Minibinder variants against a Bacillaceae nuclear transport factor 2 family protein

The target was a nuclear transport factor 2 family protein from Bacillaceae.

Target sequence: MSNLRVEHAKSWFHDVFGSGDLDRLDEIAIAEVKIETAGRHLVGKQEFIGFLEWYRSTFTDSQWELHDIITGDGKVVIRYTGTSIYAGGWLDLPAREEPVKETGVLIFAYNRDLISKVWCELSDLEVYSDLGGLAHMKNAES

Starting binder sequence: MSRREEAYQRLLAKIRESGEKDALENAEKAEGAKTDEEAKRHLLKALFGTDDKEVQKEIAKAVEALN

In silico complex, binder last:
């Protein structure tokens, strides 16, 4: 197993999401990278960068704890906790000061040593509910 | 066809016209769901998968209709 693949997966969290480092994104992923996350199928770096910019503006001061890092069958799997400040703007939910916690598992596939696909299984429904999404949606229908 | 099925067909048609493919895929899964709770989870995934404000509004209405 290549340590480079694990380093690229860690950089996805810390450099790409944590710092918005698009030069690093170019170093670690192929141009045609596919990402499945939060109800979206993103194809290619352009679509991902659009999502990344939205994510970083919406969830600020993100910090990532990487727990399990598992390798096998040409993949890297990372179980993580993310903590951030929700700045508002998602589905008309108001901003708040209390931190938001996200948990999940990302599965990375590679073309050679570059990330070619990411499956994101994360606590998106729990985040939405924690931010008052179900209550806000109900009131908005009145 | 039931009133629920008619509502799903109208929702699917609106999403299809918008070109929001991810939202459409998830809304189609909601149509095939066996329980209202399962359908609601799929509709929320459809909601998360679109930036189109009008599509978001229509999906939110569909979620509320399952209460």
């Amino acid at each position: 197993m290549s340590n480079l693949r694990v380093e690229h997966a860690k950089s996805w969290f810390h450099d790409v999401f944590g710092s918005g480092d698009l030069d690093r994104l170019d170093e670690i992923a192929i141009a045609e990278v596919k990402i499945e996350t939060a109800g979206r199928h993103l194809v290619g770096k352009q679509e991902f960068i659009g999502f990344l910019e939205w994510y970083r503006s919406t969830f600020t001061d993100s910090q990532w704890e990487l727990h399990d890092i598992i390798t096998g069958d040409g993949k890297v799997v990372i179980r993580y906790t993310g903590t951030s400040i929700y700045a508002g703007g998602w589905l008309d939910l108001p901003a708040r000061e209390e931190p938001v916690k996200e948990t999940g598992v990302l599965i990375f596939a590679y073309n050679r040593d570059l990330i070619s696909k990411v499956w994101c299984e994360l606590s998106d429904l729990e985040v939405y509910s924690d931010l008052g999404g179900l209550a806000h949606m109900k009131n908005a229908e009145s | 066809m039931s009133r629920r099925e008619e509502a799903y067909q109208r929702l699917l048609a609106k999403i299809r016209e918008s070109g929001e493919k991810d939202a459409l895929e998830n809304a189609e899964k909601a149509e095939g769901a066996k329980t209202d709770e399962e359908a609601k989870r799929h509709l929320l995934k459809a909601l998360f998968g679109t930036d189109d404000k009008e599509v978001q509004k229509e999906i939110a209405k569909a979620v509320e209709a399952l209460n």

All structures and binding outcomes described here were computed, and none was measured.

The first variant changed binder Gly49 to Ala in helix 3, where the glycine had only grazed the target's Ala38, Gly39 and Arg40. Predicted binding rose with this edit, and the variant became the running best. Ala49 lay lightly against Gly39 and Arg40. Elsewhere, binder Asp22 added a hydrogen bond to target His41 and binder Asn26 formed one to the Gly39 backbone, although binder Glu64 came close to the like-charged target Glu141. Alanine favors a helix more than glycine does, so it may have steadied the binder against this target loop.

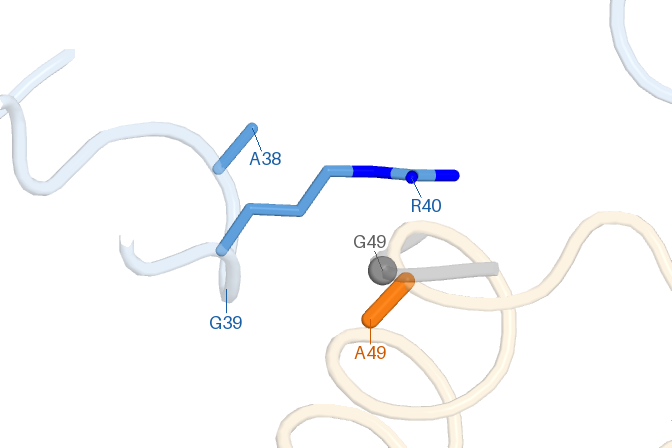
Gly49 to Ala, with the old residue in gray, the new one in orange and target Ala38, Gly39 and Arg40 in blue. Only one of the repeated predictions is pictured each time, with dashes for its possible hydrogen bonds; the text goes by what most predictions agree on, which may be fewer bonds.

Binder Arg41, which rested against target Leu125 from helix 3, was changed to Ile. Judged against the running best, the edit conferred greatly diminished predicted binding. The variant could not be placed reliably on the target. A short side chain that branches near the backbone may have suited this helical site less well than the long, flexible arginine.

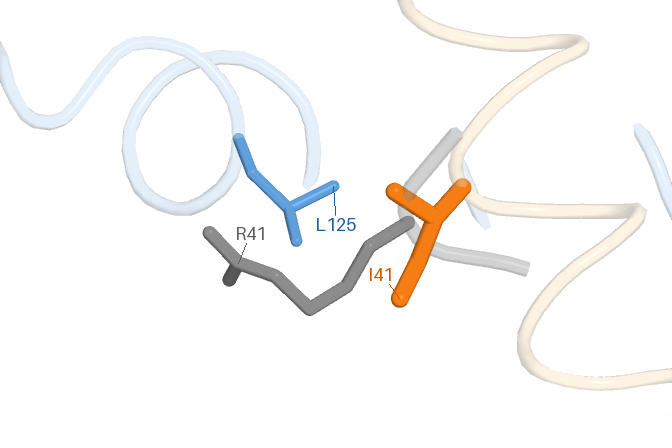
Arg41 to Ile, shown with target Leu125.

Binder Thr50, a loop residue in marginal contact with target Arg40, was changed to Ser. The variant's modelled hold on the target was neither appreciably firmer nor looser, and the running best stayed as it was. Ser50 kept the faint contact, suggesting that the threonine methyl added little. Binder Glu25 gained a hydrogen bond to target His41 while Asp22 lost one, and binder Arg41 came away from Leu125, so that contact alone probably did not explain the isoleucine result.

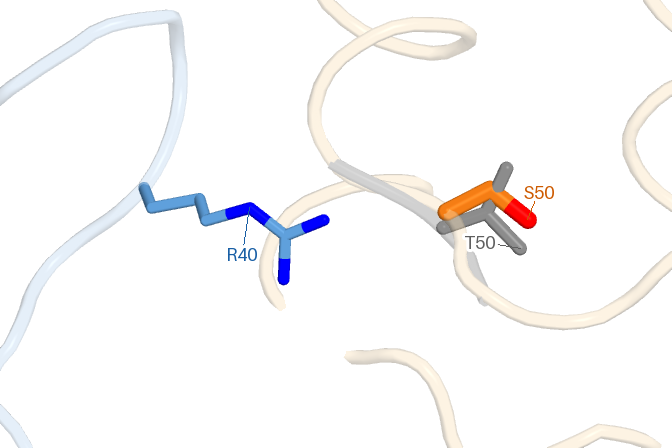
Thr50 to Ser, shown with target Arg40.

In helix 2, binder Asn26 was changed to Ser. The asparagine had hydrogen bonded to the backbone of target Gly39. Binding was predicted to drop sharply. Ser26 made no lasting contact with the target. Serine can also form hydrogen bonds, but it was probably too short to reach the same backbone.

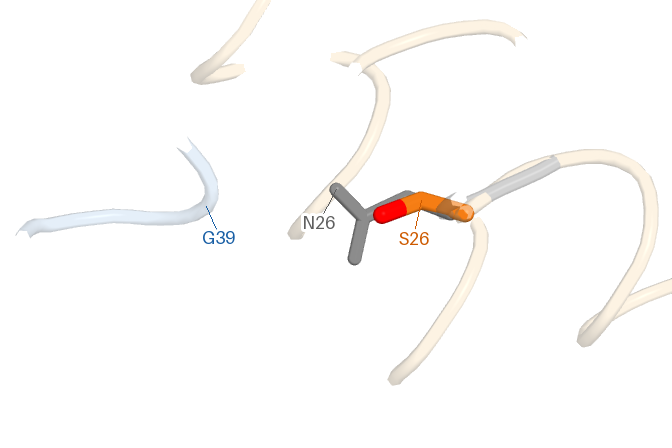
Asn26 to Ser, shown with target Gly39.

Binder Phe48 in helix 3 was changed to Tyr. Its ring had nestled among target Trp90, Leu91, Asp124, Leu125 and Tyr128, and it also made a backbone hydrogen bond with Arg40. Compared with the running best, the edit gave much weaker predicted binding. No dependable bound arrangement emerged. The added hydroxyl may have lacked room or a hydrogen bond partner in this mostly nonpolar pocket.

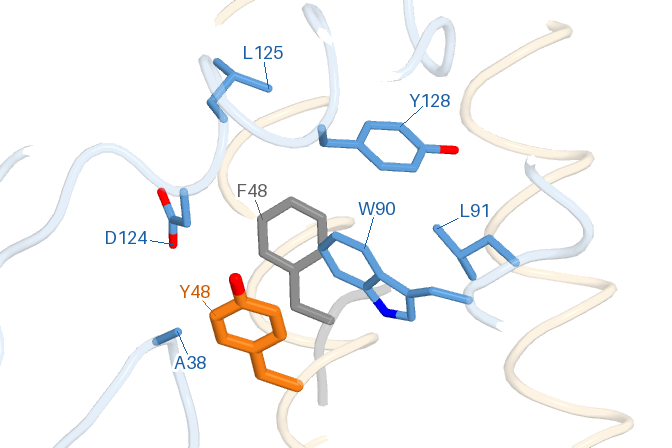
Phe48 to Tyr, shown with target Ala38, Trp90, Leu91, Asp124, Leu125 and Tyr128.

Binder Val63, which lay against target Met137 from helix 4, was changed to Ile. The variant's predicted hold was far looser than that of the running best. Ile63 still touched Met137, and binder Asp22 picked up contact with target Gly39. However, binder Asn26 lost its hydrogen bond to Gly39, Arg41 left target Leu125, and Leu44 left target Leu134. The extra carbon may have nudged the whole binder, loosening contacts well away from the edit.

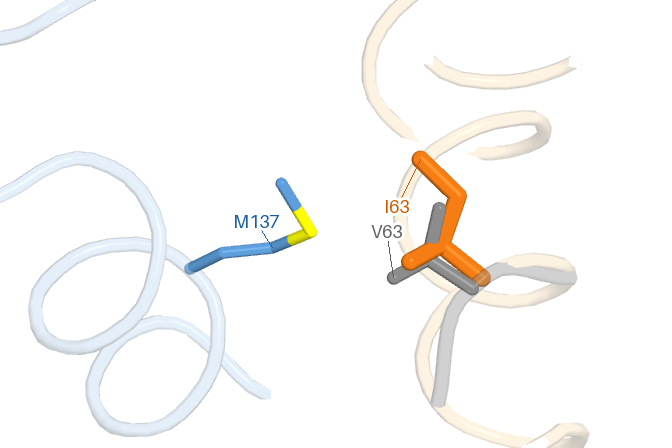
Val63 to Ile, shown with target Met137.

One variant combined binder Leu47 to Ser, Ala49 to Phe and Glu64 to Arg. In helix 3, Leu47 had leaned on target Leu91 and Tyr128, and Ala49 had brushed Gly39 and Arg40. In helix 4, Glu64 had sat against the like-charged target Glu141. Given these edits, computed binding fell steeply. The binder's position became uncertain, and no single edit could be blamed. Serine may have given up useful nonpolar contact, or phenylalanine may have crowded the target loop, masking any benefit from placing a positive charge near Glu141.

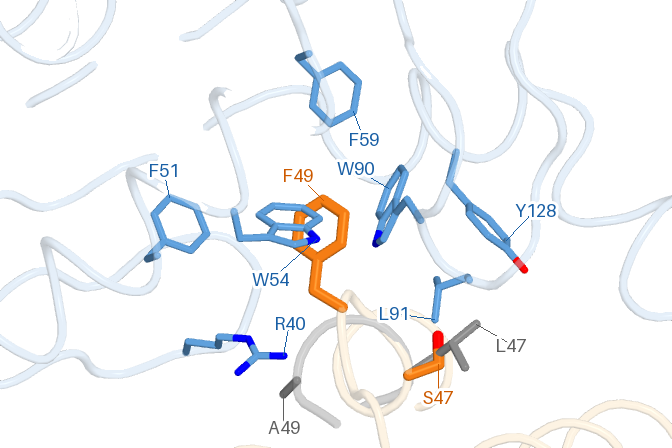
Ala49 to Phe and Leu47 to Ser, laid onto the earlier design's pose, with target Arg40, Phe51, Trp54, Phe59, Trp90, Leu91 and Tyr128.

Binder Phe48, seated among target Trp90, Leu91, Asp124, Leu125 and Tyr128, was next changed to Val. Judged against the running best, the edit conferred severely diminished predicted binding. The modelling settled on no trustworthy complex. Valine is nonpolar but probably left much of the pocket empty. Together with the tyrosine result, this suggested a site closely matched to phenylalanine in both size and polarity.

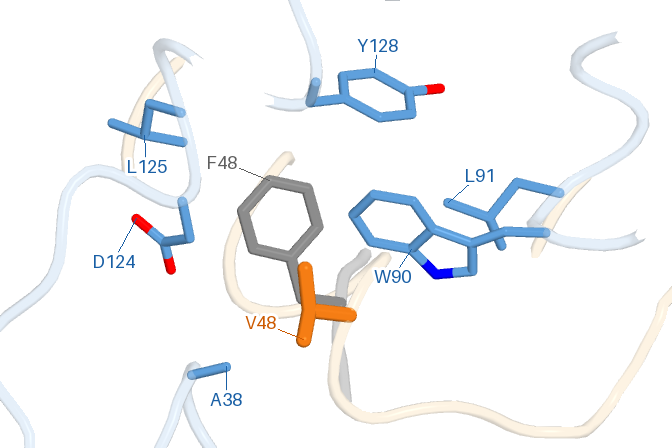
Phe48 to Val, shown with target Ala38, Trp90, Leu91, Asp124, Leu125 and Tyr128.

Binder Leu47, in contact with target Leu91 and Tyr128, was changed to Ile. The variant's hold was predicted to be much looser than that of the running best. Its placement on the target was unreliable. Since the two side chains are equal in size and both nonpolar, shape was the likely cause: isoleucine branches closer to the backbone, which may have spoiled the fit or strained helix 3.

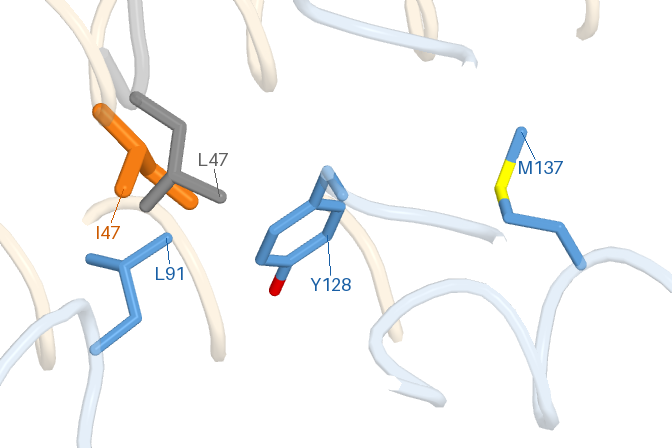
Leu47 to Ile, shown with target Leu91, Tyr128 and Met137.

Binder Asp22 in helix 2 was changed to Arg. The aspartate had lain against target Arg40 and His41, hydrogen bonding to both the backbone and side chain of the histidine. Predicted binding dropped a long way. No convincing bound structure was obtained. Arginine probably could not replace a short hydrogen bond acceptor, and it would have brought a positive charge close to Arg40.

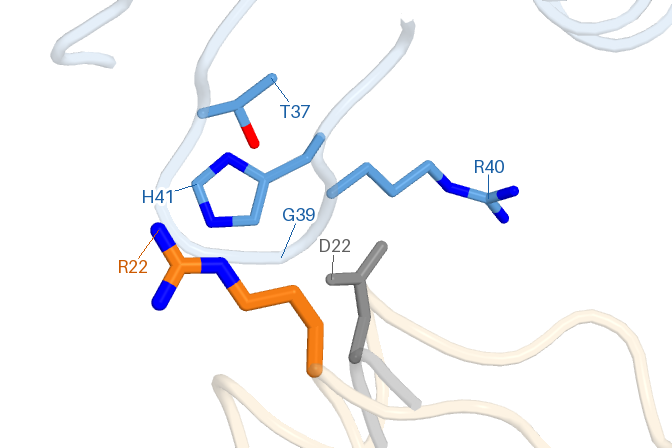
Asp22 to Arg, shown with target Thr37, Gly39, Arg40 and His41.

The same binder residue, with its contacts to target Arg40 and His41, was also changed from Asp22 to Tyr. Against the running best, this edit conferred far poorer modelled binding. The binder again lacked a well-defined position. Tyrosine is neutral, so charge repulsion could not account for both results. More likely, both bulky replacements lost the close fit of the carboxylate against this target strand.

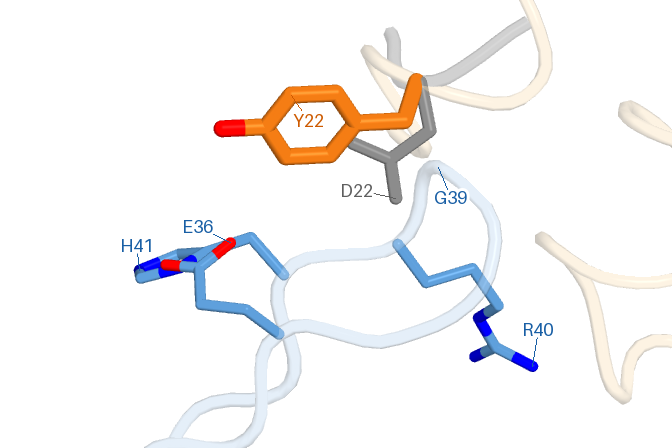
Asp22 to Tyr, shown with target Glu36, Gly39, Arg40 and His41.

Binder Lys53, which formed a salt bridge from helix 4 to target Asp92, was changed to Pro. The variant's computed hold was far looser than that of the running best. The complex could not be modelled with confidence. Proline has no charge to pair with Asp92 and also restricts the backbone, and either effect could have been responsible.

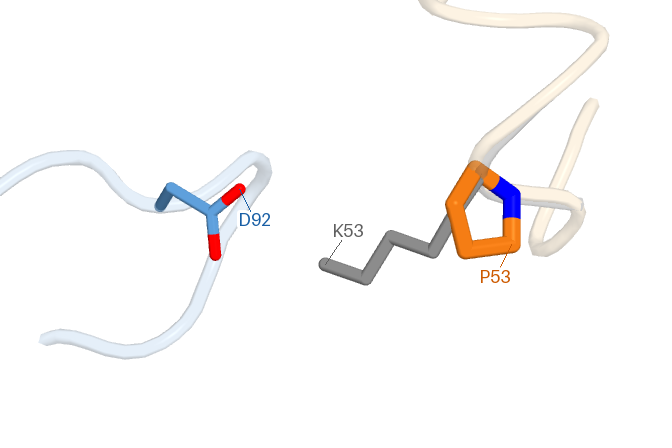
Lys53 to Pro, laid onto the earlier design's pose, with target Asp92.

Further along helix 4, binder Gln56 was changed to Leu. The glutamine had rested on target Leu91. With this edit, predicted binding fell heavily. No reliable docking was found, and the contacts did not explain why, since leucine would seem a natural neighbor for Leu91. The glutamine's unbranched shape or polar tip may have mattered.

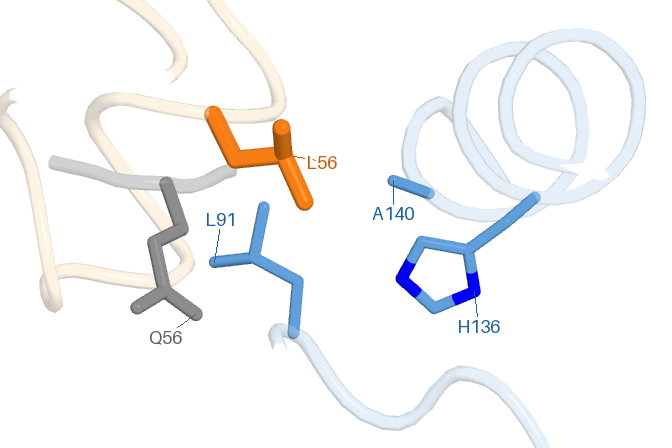
Gln56 to Leu, shown with target Leu91, His136 and Ala140.

Another variant combined binder Ala39 to Tyr, Lys40 to Val and Thr50 to Ser. In helix 3, Ala39 had made no consistent target contact and Lys40 had only skimmed target Leu134, while Thr50 in the loop had grazed target Arg40. Judged against the running best, the edits conferred improved predicted binding, and all three were carried forward. Neither Tyr39 nor Val40 touched the target steadily, and Ser50 lightly met Arg40 and Leu91. Binder Asp22 lost its hydrogen bond to the His41 side chain, and binder Leu44 lost contact with Leu134, so the contacts did not account for the gain. Thr50 to Ser had been neutral alone, which pointed to the other edits or the combination, perhaps acting through the binder's own fold.

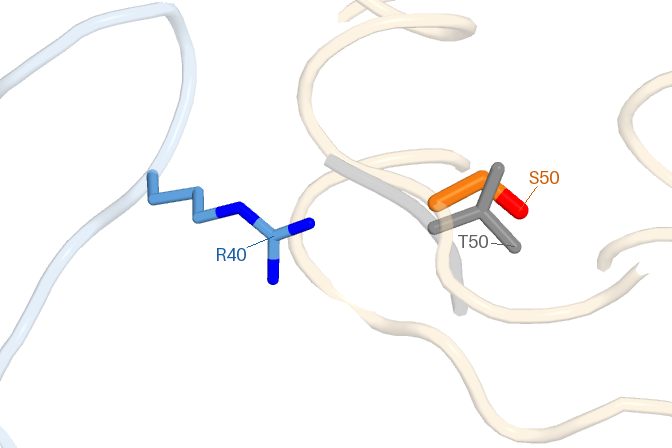
Thr50 to Ser, shown with target Arg40.

Binder Phe48 to Tyr was then tried on this new background, where the phenylalanine still occupied the pocket formed by target Trp90, Leu91, Asp124, Leu125 and Tyr128. The variant's predicted hold was much looser than that of the running best. As before, no credible bound position was found. The repeat suggested that the poor tolerance for a hydroxyl was a feature of the pocket itself.

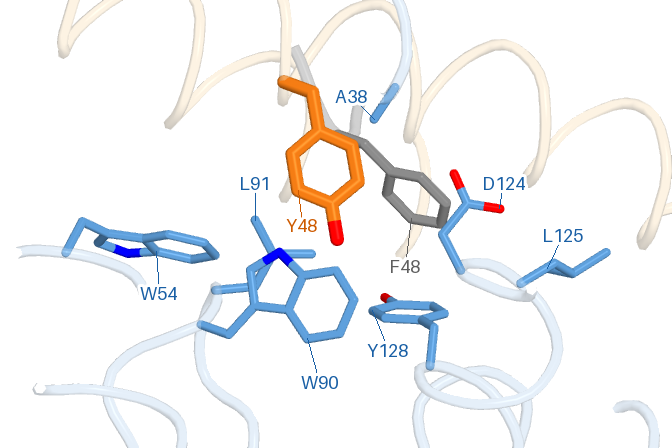
Phe48 to Tyr, shown with target Ala38, Trp54, Trp90, Leu91, Asp124, Leu125 and Tyr128.

Binder Leu44 in helix 3 was changed to Phe. In the running best, the leucine touched target Leu125 and Met137. Predicted binding rose, and the edit was kept. Phe44 retained those contacts and also reached target Tyr128 and Leu134, while binder Phe48 gained contact with target Ala38. The broader ring probably covered this nonpolar, helical patch of the target more fully than leucine had.

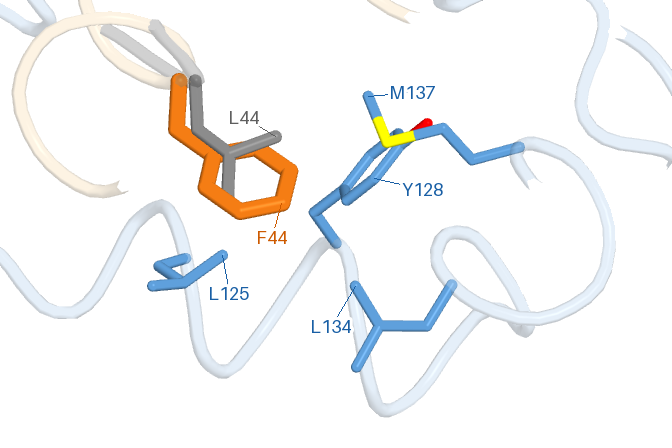
Leu44 to Phe, shown with target Leu125, Tyr128, Leu134 and Met137.

That variant was the best overall, carrying Ala39 to Tyr, Lys40 to Val, Leu44 to Phe, Gly49 to Ala and Thr50 to Ser. Its interface was modelled with confidence, and it was predicted to bind far better than the starting design.

Final binder sequence: MSRREEAYQRLLAKIRESGEKDALENAEKAEGAKTDEEYVRHLFKALFASDDKEVQKEIAKAVEALN

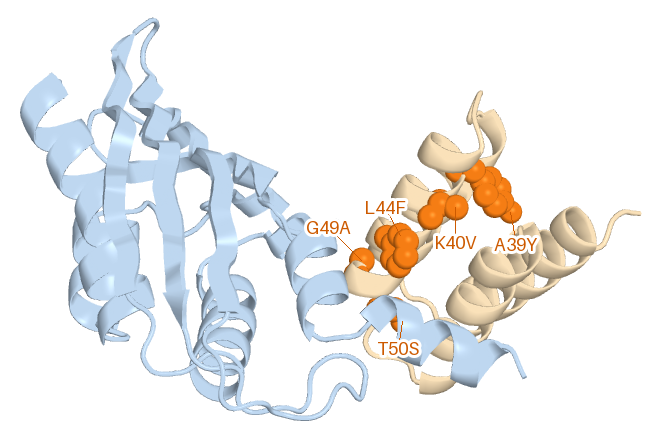
The whole final complex, with the target in pale blue, the binder in pale orange and the side chains that differ from the start as orange spheres.

For this target, the predictions favored a closely fitted nonpolar center on binder helix 3. That meant Phe48 in the pocket lined by target Trp90, Leu91, Leu125 and Tyr128, Phe44 across Leu125, Tyr128, Leu134 and Met137, and Leu47 against Leu91 and Tyr128. Beside these, they favored a small Ala49 next to target Gly39 and a compact Val63 on Met137.

Around that center, they favored keeping binder Asp22 and Asn26 to hydrogen bond with the backbone of target His41 and Gly39, Lys53 opposite Asp92, and Gln56 on Leu91. The best design also paired binder Glu25 with target His41, Lys45 with Asp124 and Asp51 with Arg40, though these positions were never edited. Binder position 50 accepted serine or threonine, and Tyr39 and Val40 were favored only as part of a combination.

The predictions argued against tyrosine or valine at binder position 48, isoleucine at 41, 47 or 63, bulky replacements for Asp22, serine at 26, proline at 53 and leucine at 56. Added bulk at the interface was favored where it reached more nonpolar target surface, as at position 44, while elsewhere even a similar side chain could carry a large predicted cost.